Researcher: The target is a PEGA domain-containing protein from Pseudomonadota: MEYVKITFPTNRLVYIDGEQNGCTNEVLRVDAGSHIFELGNLENYRPSSRKVLVQDTTVLEPLEIAFYRKDA

The starting antibody Fv, with heavy (HC) and light (LC) chains each numbered sequentially, is: VH: QVQLVQSGAEVKKPGASVKVSCKASGYTSTNYLMHWVRQAPGQGLEWMGWIDFDNGTTNYTQMFQGRVTMTRDTSISTAYMEVSRLRSDDTAVYYCARDIGEVIVSHYFPVWGKGTTVTVSS VL: QSALTQPPSASGSPGQSVTISCTGTSSEVVDFDLVSWYQQHPGKAPKLMIYEASKRASGVPDRFSGSKSGNTASLTVSGLQAEDEADYYCSSKLEGLKYVFGGGTKLTVL

A model of the two together, with the target as the first chain:
Amino acid sequence: MEYVKITFPTNRLVYIDGEQNGCTNEVLRVDAGSHIFELGNLENYRPSSRKVLVQDTTVLEPLEIAFYRKDA
Amino acid sequence: QVQLVQSGAEVKKPGASVKVSCKASGYTSTNYLMHWVRQAPGQGLEWMGWIDFDNGTTNYTQMFQGRVTMTRDTSISTAYMEVSRLRSDDTAVYYCARDIGEVIVSHYFPVWGKGTTVTVSS
Amino acid sequence: QSALTQPPSASGSPGQSVTISCTGTSSEVVDFDLVSWYQQHPGKAPKLMIYEASKRASGVPDRFSGSKSGNTASLTVSGLQAEDEADYYCSSKLEGLKYVFGGGTKLTVL
Repeated sequence: MEYVKITFPTNRLVYIDGEQNGCTNEVLRVDAGSHIFELGNLENYRPSSRKVLVQDTTVLEPLEIAFYRKDA
Repeated sequence: QVQLVQSGAEVKKPGASVKVSCKASGYTSTNYLMHWVRQAPGQGLEWMGWIDFDNGTTNYTQMFQGRVTMTRDTSISTAYMEVSRLRSDDTAVYYCARDIGEVIVSHYFPVWGKGTTVTVSS
Repeated sequence: QSALTQPPSASGSPGQSVTISCTGTSSEVVDFDLVSWYQQHPGKAPKLMIYEASKRASGVPDRFSGSKSGNTASLTVSGLQAEDEADYYCSSKLEGLKYVFGGGTKLTVL
């Protein structure tokens, strides 16, 4: 059981491997291994998705995965 | 140079299953999505789903949920797509296609197999 | 109905320009920065022509160009040649890492 925190200036849905799983700026639970992360609403964020190997995390030290606004 | 080599044409009866293979050659990485796209005679392209060749996770369109199974064998660089409970309207050419994403998933298909014709007739 | 709508046909004379549209429906959110275009000749697999709205795939002539504006992507074929007669499909990503194709446009060279 691993922990990630997808960061973005606003709260959006998070998709993990194409399945809806929580929101940005929350600590989320995920299995160890590679996962594809993307946001909901598809607009005004970059990159469009990220494939990230998740390992060696804790709830107190989750892996942070950043997304940014396209217009920033 | 990446090529996708698909298995040969299949003729099936309604109610049967078909399993199409797609072998990737000229590329040894497992870090990609393999997509399956079908095209009924005289019709457009229809996306069916993908399999992550690295970890085996799958994502199917809702229409095919429960009838399609995608698998892969990394030791021979081959993806498989199986459709169960075949109907006559499953008659189509089935293509495999892949992205080129390593770190960022690309959302387009630069490499396509030549297609596998599946005919479902009584 | 697909989340992407294309005209069923388009035509032009040799040397002219033709533009094929790809318009989002209200049923699904489509990222038009990620639209790609495919050419398909009869009996052949689709061939990637344009990706990420406006980038040409390797080996594609510069007379093929892509653009987007609002809820519409466009493929323009200039200097039309006989071999451009084919079916053309747009595609993009949907939420949840799913994908869609437009219904296709048959381009006829007159």

Modeller: All structures and binding changes here are computed predictions, not laboratory measurements.

Researcher: LC D31 forms a salt bridge with target K70, LC E95 hydrogen-bonds to target Y15 and the N41 backbone, and LC L97 lies against target I36 and E38. Is predicted binding preserved, improved or reduced following LC D31I, E95D and L97N?

Modeller: Greatly reduced, with no reliable pose. Losing a charge, shortening an acid and making a hydrophobic residue polar could each contribute.

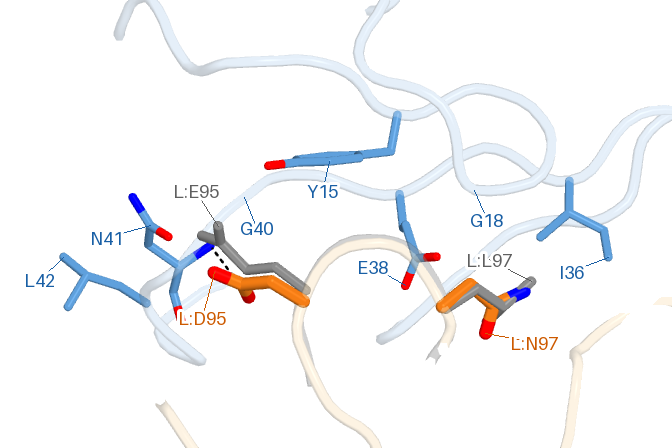
LC L97N and E95D near target Y15, I36 and E38, with old side chains gray, new ones orange and target residues blue. Dashes in these pictures mark polar contacts in a single prediction; the text counts only contacts that most of the models share.

Researcher: LC L97 also hydrogen-bonds to target E38 through its backbone. What is the predicted impact of LC L97H alone?

Modeller: Binding strength decreases sharply, and the docking becomes uncertain. A rigid, polar ring may fit poorly beside target I36.

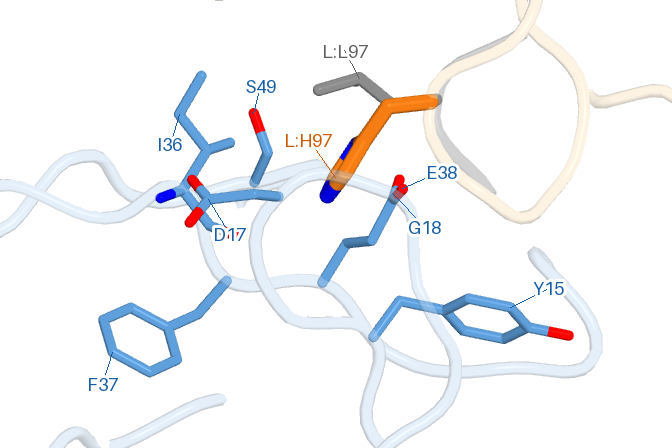
LC L97H laid onto the parent's pose, near target I36 and E38.

Researcher: LC K93 forms a salt bridge with target E38. Is LC K93H a neutral change?

Modeller: No, it is predicted to be highly detrimental, leaving no dependable pose. Histidine is shorter and mostly uncharged, so it probably cannot sustain that bridge.

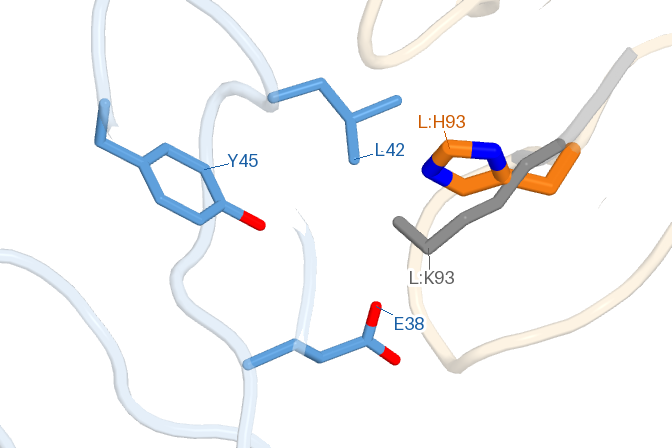
LC K93H laid onto the parent's pose, near target E38 and Y45.

Researcher: HC D52 pairs with the charge of target K51. Say we engineer HC D52Y. Gain, loss or no real change?

Modeller: A predicted gain, so this becomes the parent sequence. The tyrosine rests on target S34, H35 and I36, and covering that strand probably outweighs the lost salt bridge. Nearby, HC D54 meets target S34, HC N55 hydrogen-bonds to target D17, and HC N31 now bonds to target K51 through backbone.

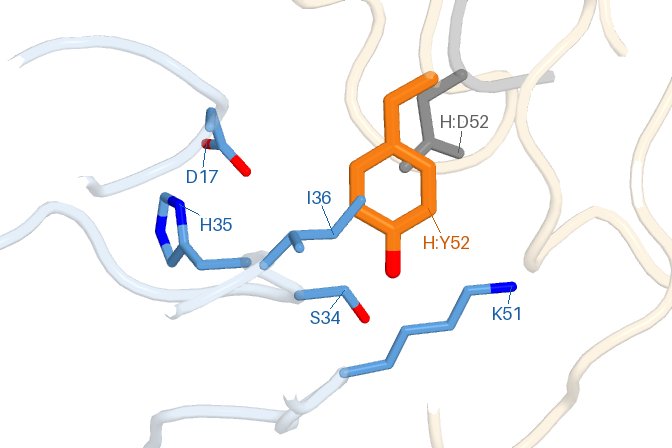
HC D52Y with target S34, H35, I36 and K51.

Researcher: Back at the lysine that pairs with target E38, does LC K93Q represent an improvement?

Modeller: No, a large predicted regression, without a trustworthy pose. Glutamine can donate hydrogen bonds yet fares like histidine, suggesting that the positive charge matters.

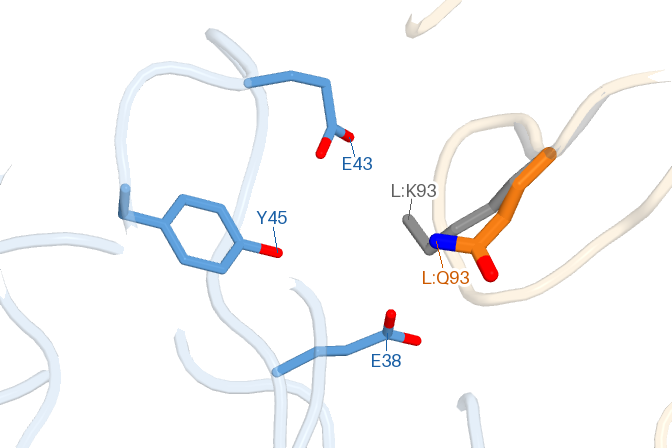
LC K93Q laid onto the parent's pose, near target E38 and Y45.

Researcher: HC T57 touches target D17, HC D99 forms a salt bridge with target K51, and LC E95 engages target Y15, G40 and N41. Give me a call on HC T57V and D99P with LC E95R: keep, cut or indifferent?

Modeller: Cut; predicted binding worsens greatly and no pose is convincing. The lost bridge, the backbone constraint from proline and the charge reversal are all plausible causes.

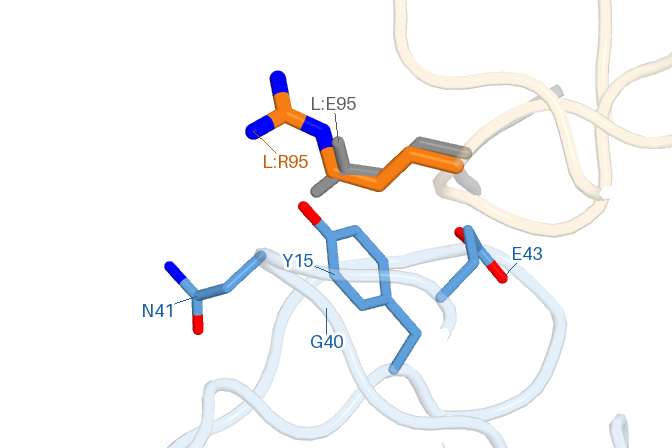
LC E95R with target Y15, G40 and N41.

Researcher: HC N31 contacts target K51, HC H107 hydrogen-bonds to target S48, and LC D31 pairs with target K70 while close to the like-charged E43. How does binding fare after HC N31Y and H107Q with LC D31H?

Modeller: It is predicted to fall steeply, with the pose unresolved. Three polar contact sites change together, so none can be singled out.

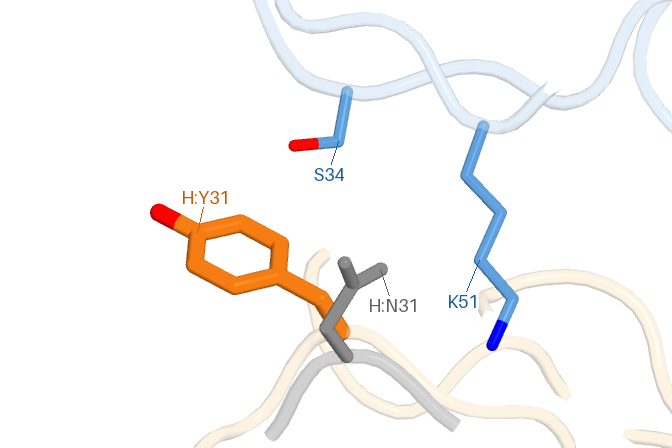
HC N31Y laid onto the parent's pose, near target S34 and K51.

Researcher: HC Y32 and E102 graze target K51, and HC V103 bonds to it backbone to backbone. What do HC Y32R, E102N and V103A do?

Modeller: Predicted binding strength drops heavily, and no clear pose emerges. Adding a positive charge and removing a negative one beside a target lysine may be unfavorable.

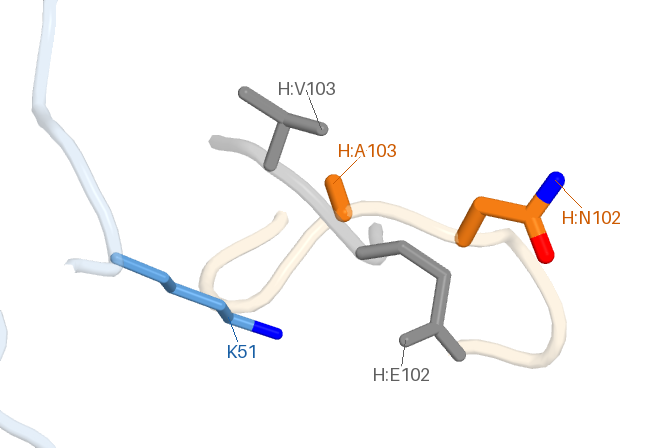
HC V103A and E102N laid onto the parent's pose, near target K51.

Researcher: HC L33 and LC L97 both lean on target I36, while LC L34 brushes target S48. Is HC L33F with LC L34A and L97Q neutral?

Modeller: No, it is expected to be very harmful, and the pose is unreliable. Extra bulk and polarity around target I36 may spoil the fit, though the changes aren't separated.

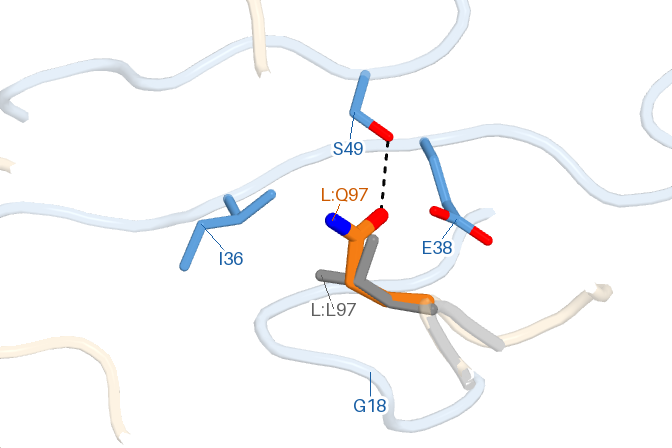
LC L97Q with target I36, E38 and S49.

Researcher: HC I100 has no consistent target contact, HC V103 has its backbone bond to target K51, and HC I104 touches target P47. Gain, loss or no real change from HC I100T, V103E and I104S?

Modeller: A predicted gain, and all three enter the parent sequence. HC E103 keeps the backbone bond, S104 skims target S49 and K51, and T100 stays clear, while HC V105 stops touching target K51. A more polar, acidic loop may suit that lysine, but the contacts offer no clear explanation.

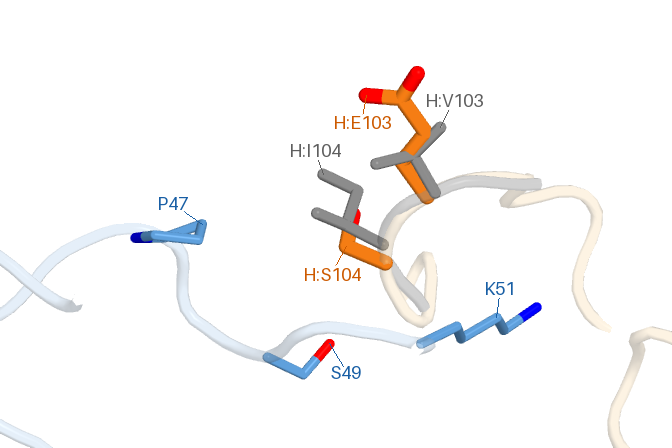
HC V103E and I104S with target P47, S49 and K51.

Researcher: LC L97 still sits against target I36 and E38. Is LC L97G an improvement?

Modeller: No; predicted binding is neither better nor worse, so the parent sequence stays. Glycine loses the packing but keeps the backbone bond to target E38, and contacts elsewhere rearrange. Leucine thus seems dispensable, so histidine's penalty probably comes from what it adds.

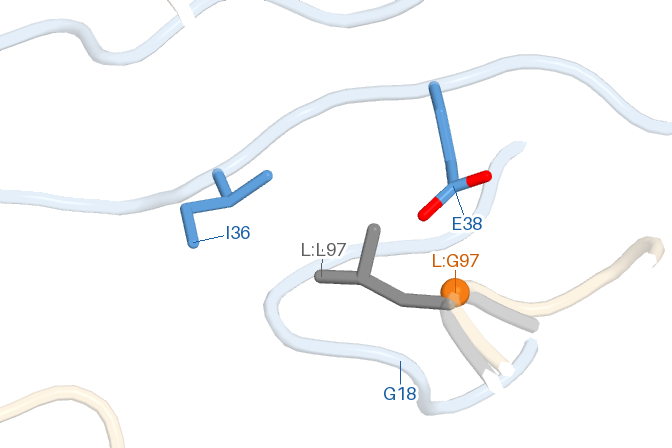
LC L97G with target G18, I36 and E38.

Researcher: LC V29 lightly touches target N41 and L42. Keep, cut or indifferent on LC V29P?

Modeller: Keep; predicted binding improves, and it joins the parent sequence. Proline only grazes target L42, so contacts don't explain the gain. It may stiffen the CDR-L1 loop.

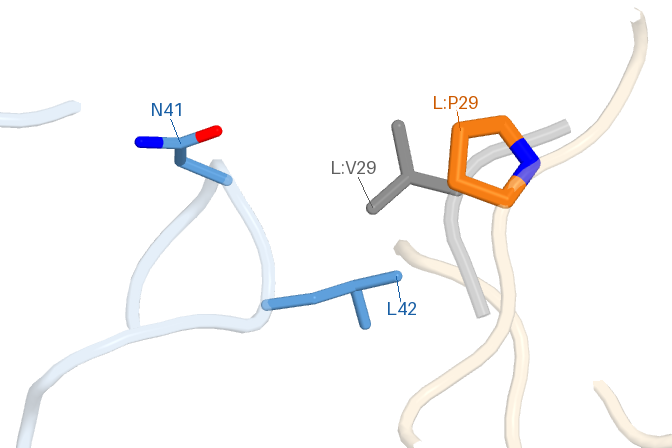
LC V29P with target N41 and L42.

Researcher: HC Y32 skims target K51, HC P110 makes no lasting contact, and LC L97 meets target I36 and E38. Do HC Y32S and P110D with LC L97G preserve, improve or reduce binding?

Modeller: They improve it in the prediction, and all are carried forward. HC S32 still skims target K51, HC D110 stays clear, and LC G97 just reaches target E38. HC H107 gains a hydrogen bond to target S49. Since glycine alone is neutral in an earlier parent, the HC changes may be responsible, perhaps by adjusting CDR-H3.

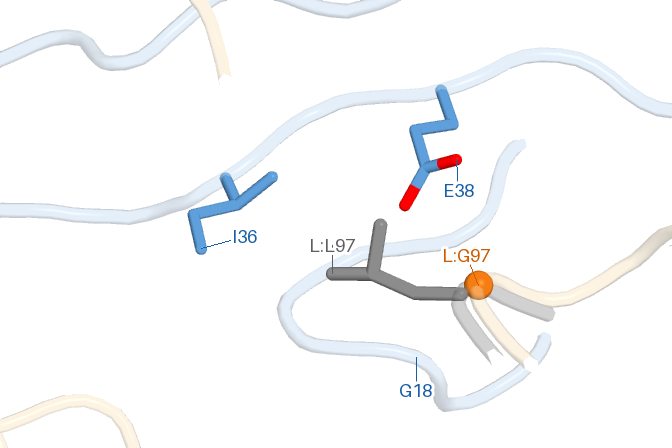
LC L97G with target G18, I36 and E38.

Researcher: HC T57 rests on target D17, while HC N59 and LC G97 graze target G18 and E38 respectively. What is the impact of HC T57N and N59S with LC G97Y?

Modeller: Predicted binding strength decreases greatly, despite added contacts. The tyrosine covers target G18, I36, E38 and S49 and bonds to the F37 backbone, and HC N57 bonds to target D17. However, HC S59 loses contact, and HC H107 loses its bond to target S49. The ring may nudge the partners out of position, though it isn't tested alone.

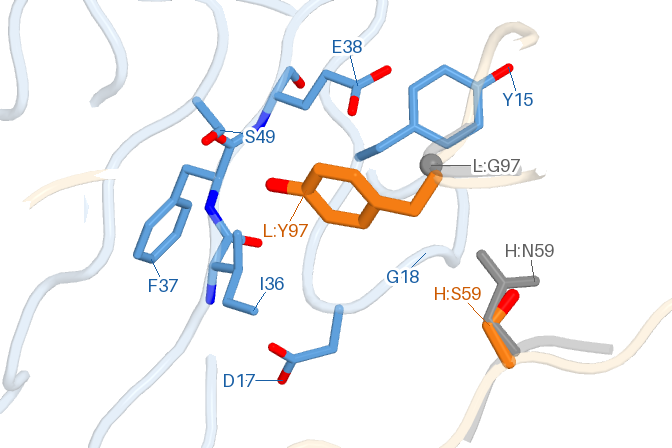
LC G97Y and HC N59S with target G18, I36, E38 and S49.

Researcher: HC T100 now just reaches target K51. Is HC T100D neutral?

Modeller: Yes, neutral as modelled, and the parent sequence keeps threonine. Aspartate makes no stable target contact, so its charge probably adds little.

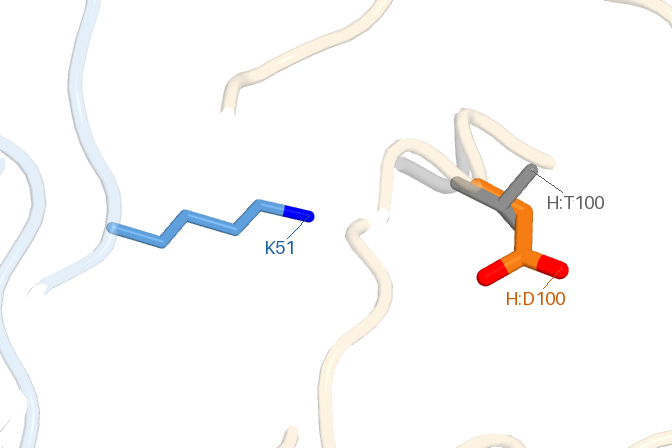
HC T100D with target K51.

Researcher: HC Y52 covers target S34 through I36, HC E103 has its backbone bond to target K51, and HC S104 skims target S49 through K51. Gain, loss or no real change from HC Y52N, E103G and S104I?

Modeller: A large predicted loss. HC N52 only brushes target D17, I36 and K51, G103 loses the backbone bond, and I104 makes no consistent contact. Supporting contacts from HC D54, N55 and G101 also disappear. Removing the ring probably contributes, given its earlier benefit, and glycine may loosen CDR-H3.

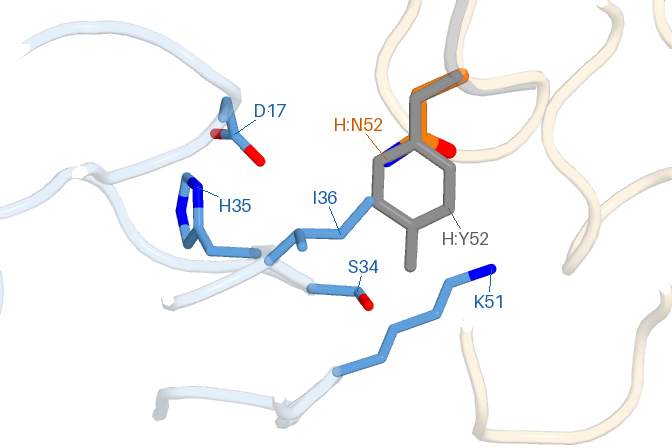
HC Y52N with target S34, H35, I36 and K51.

Researcher: Which design is best overall?

Modeller: The one carrying HC Y32S, D52Y, I100T, V103E, I104S and P110D with LC V29P and L97G. It has a confidently modelled interface and far better predicted binding than the start: VH: QVQLVQSGAEVKKPGASVKVSCKASGYTSTNSLMHWVRQAPGQGLEWMGWIYFDNGTTNYTQMFQGRVTMTRDTSISTAYMEVSRLRSDDTAVYYCARDTGEESVSHYFDVWGKGTTVTVSS VL: QSALTQPPSASGSPGQSVTISCTGTSSEPVDFDLVSWYQQHPGKAPKLMIYEASKRASGVPDRFSGSKSGNTASLTVSGLQAEDEADYYCSSKLEGGKYVFGGGTKLTVL

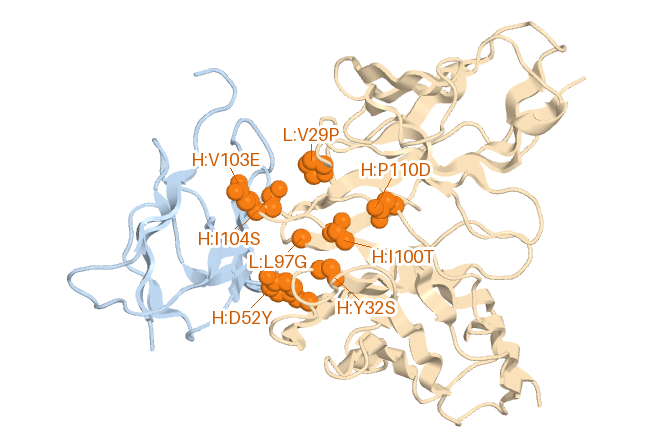
The whole final complex, with the target pale blue, the binder pale orange and changed side chains as orange spheres.

Researcher: What does this target want from a binder?

Modeller: The predictions favor an aromatic ring at HC 52 over target S34 through I36, with HC L33 and V105 also against I36, and a positive lysine at LC 93 facing target E38. Proline is favored at LC 29, and glycine or leucine at LC 97.

The best model also holds target K51 through backbone hydrogen bonds from HC N31, G101 and E103. HC H107 bonds to target S48 and S49, HC W50, N55 and T57 surround target D17, LC E95 engages target Y15 and N41, and LC D33 pairs with target K70.

The predictions argue against removing the charge at LC 93 or placing histidine at LC 97. Other polar or bulky residues at LC 97, replacements for LC E95 and arginine near target K51 also look risky, though they appear only in combinations.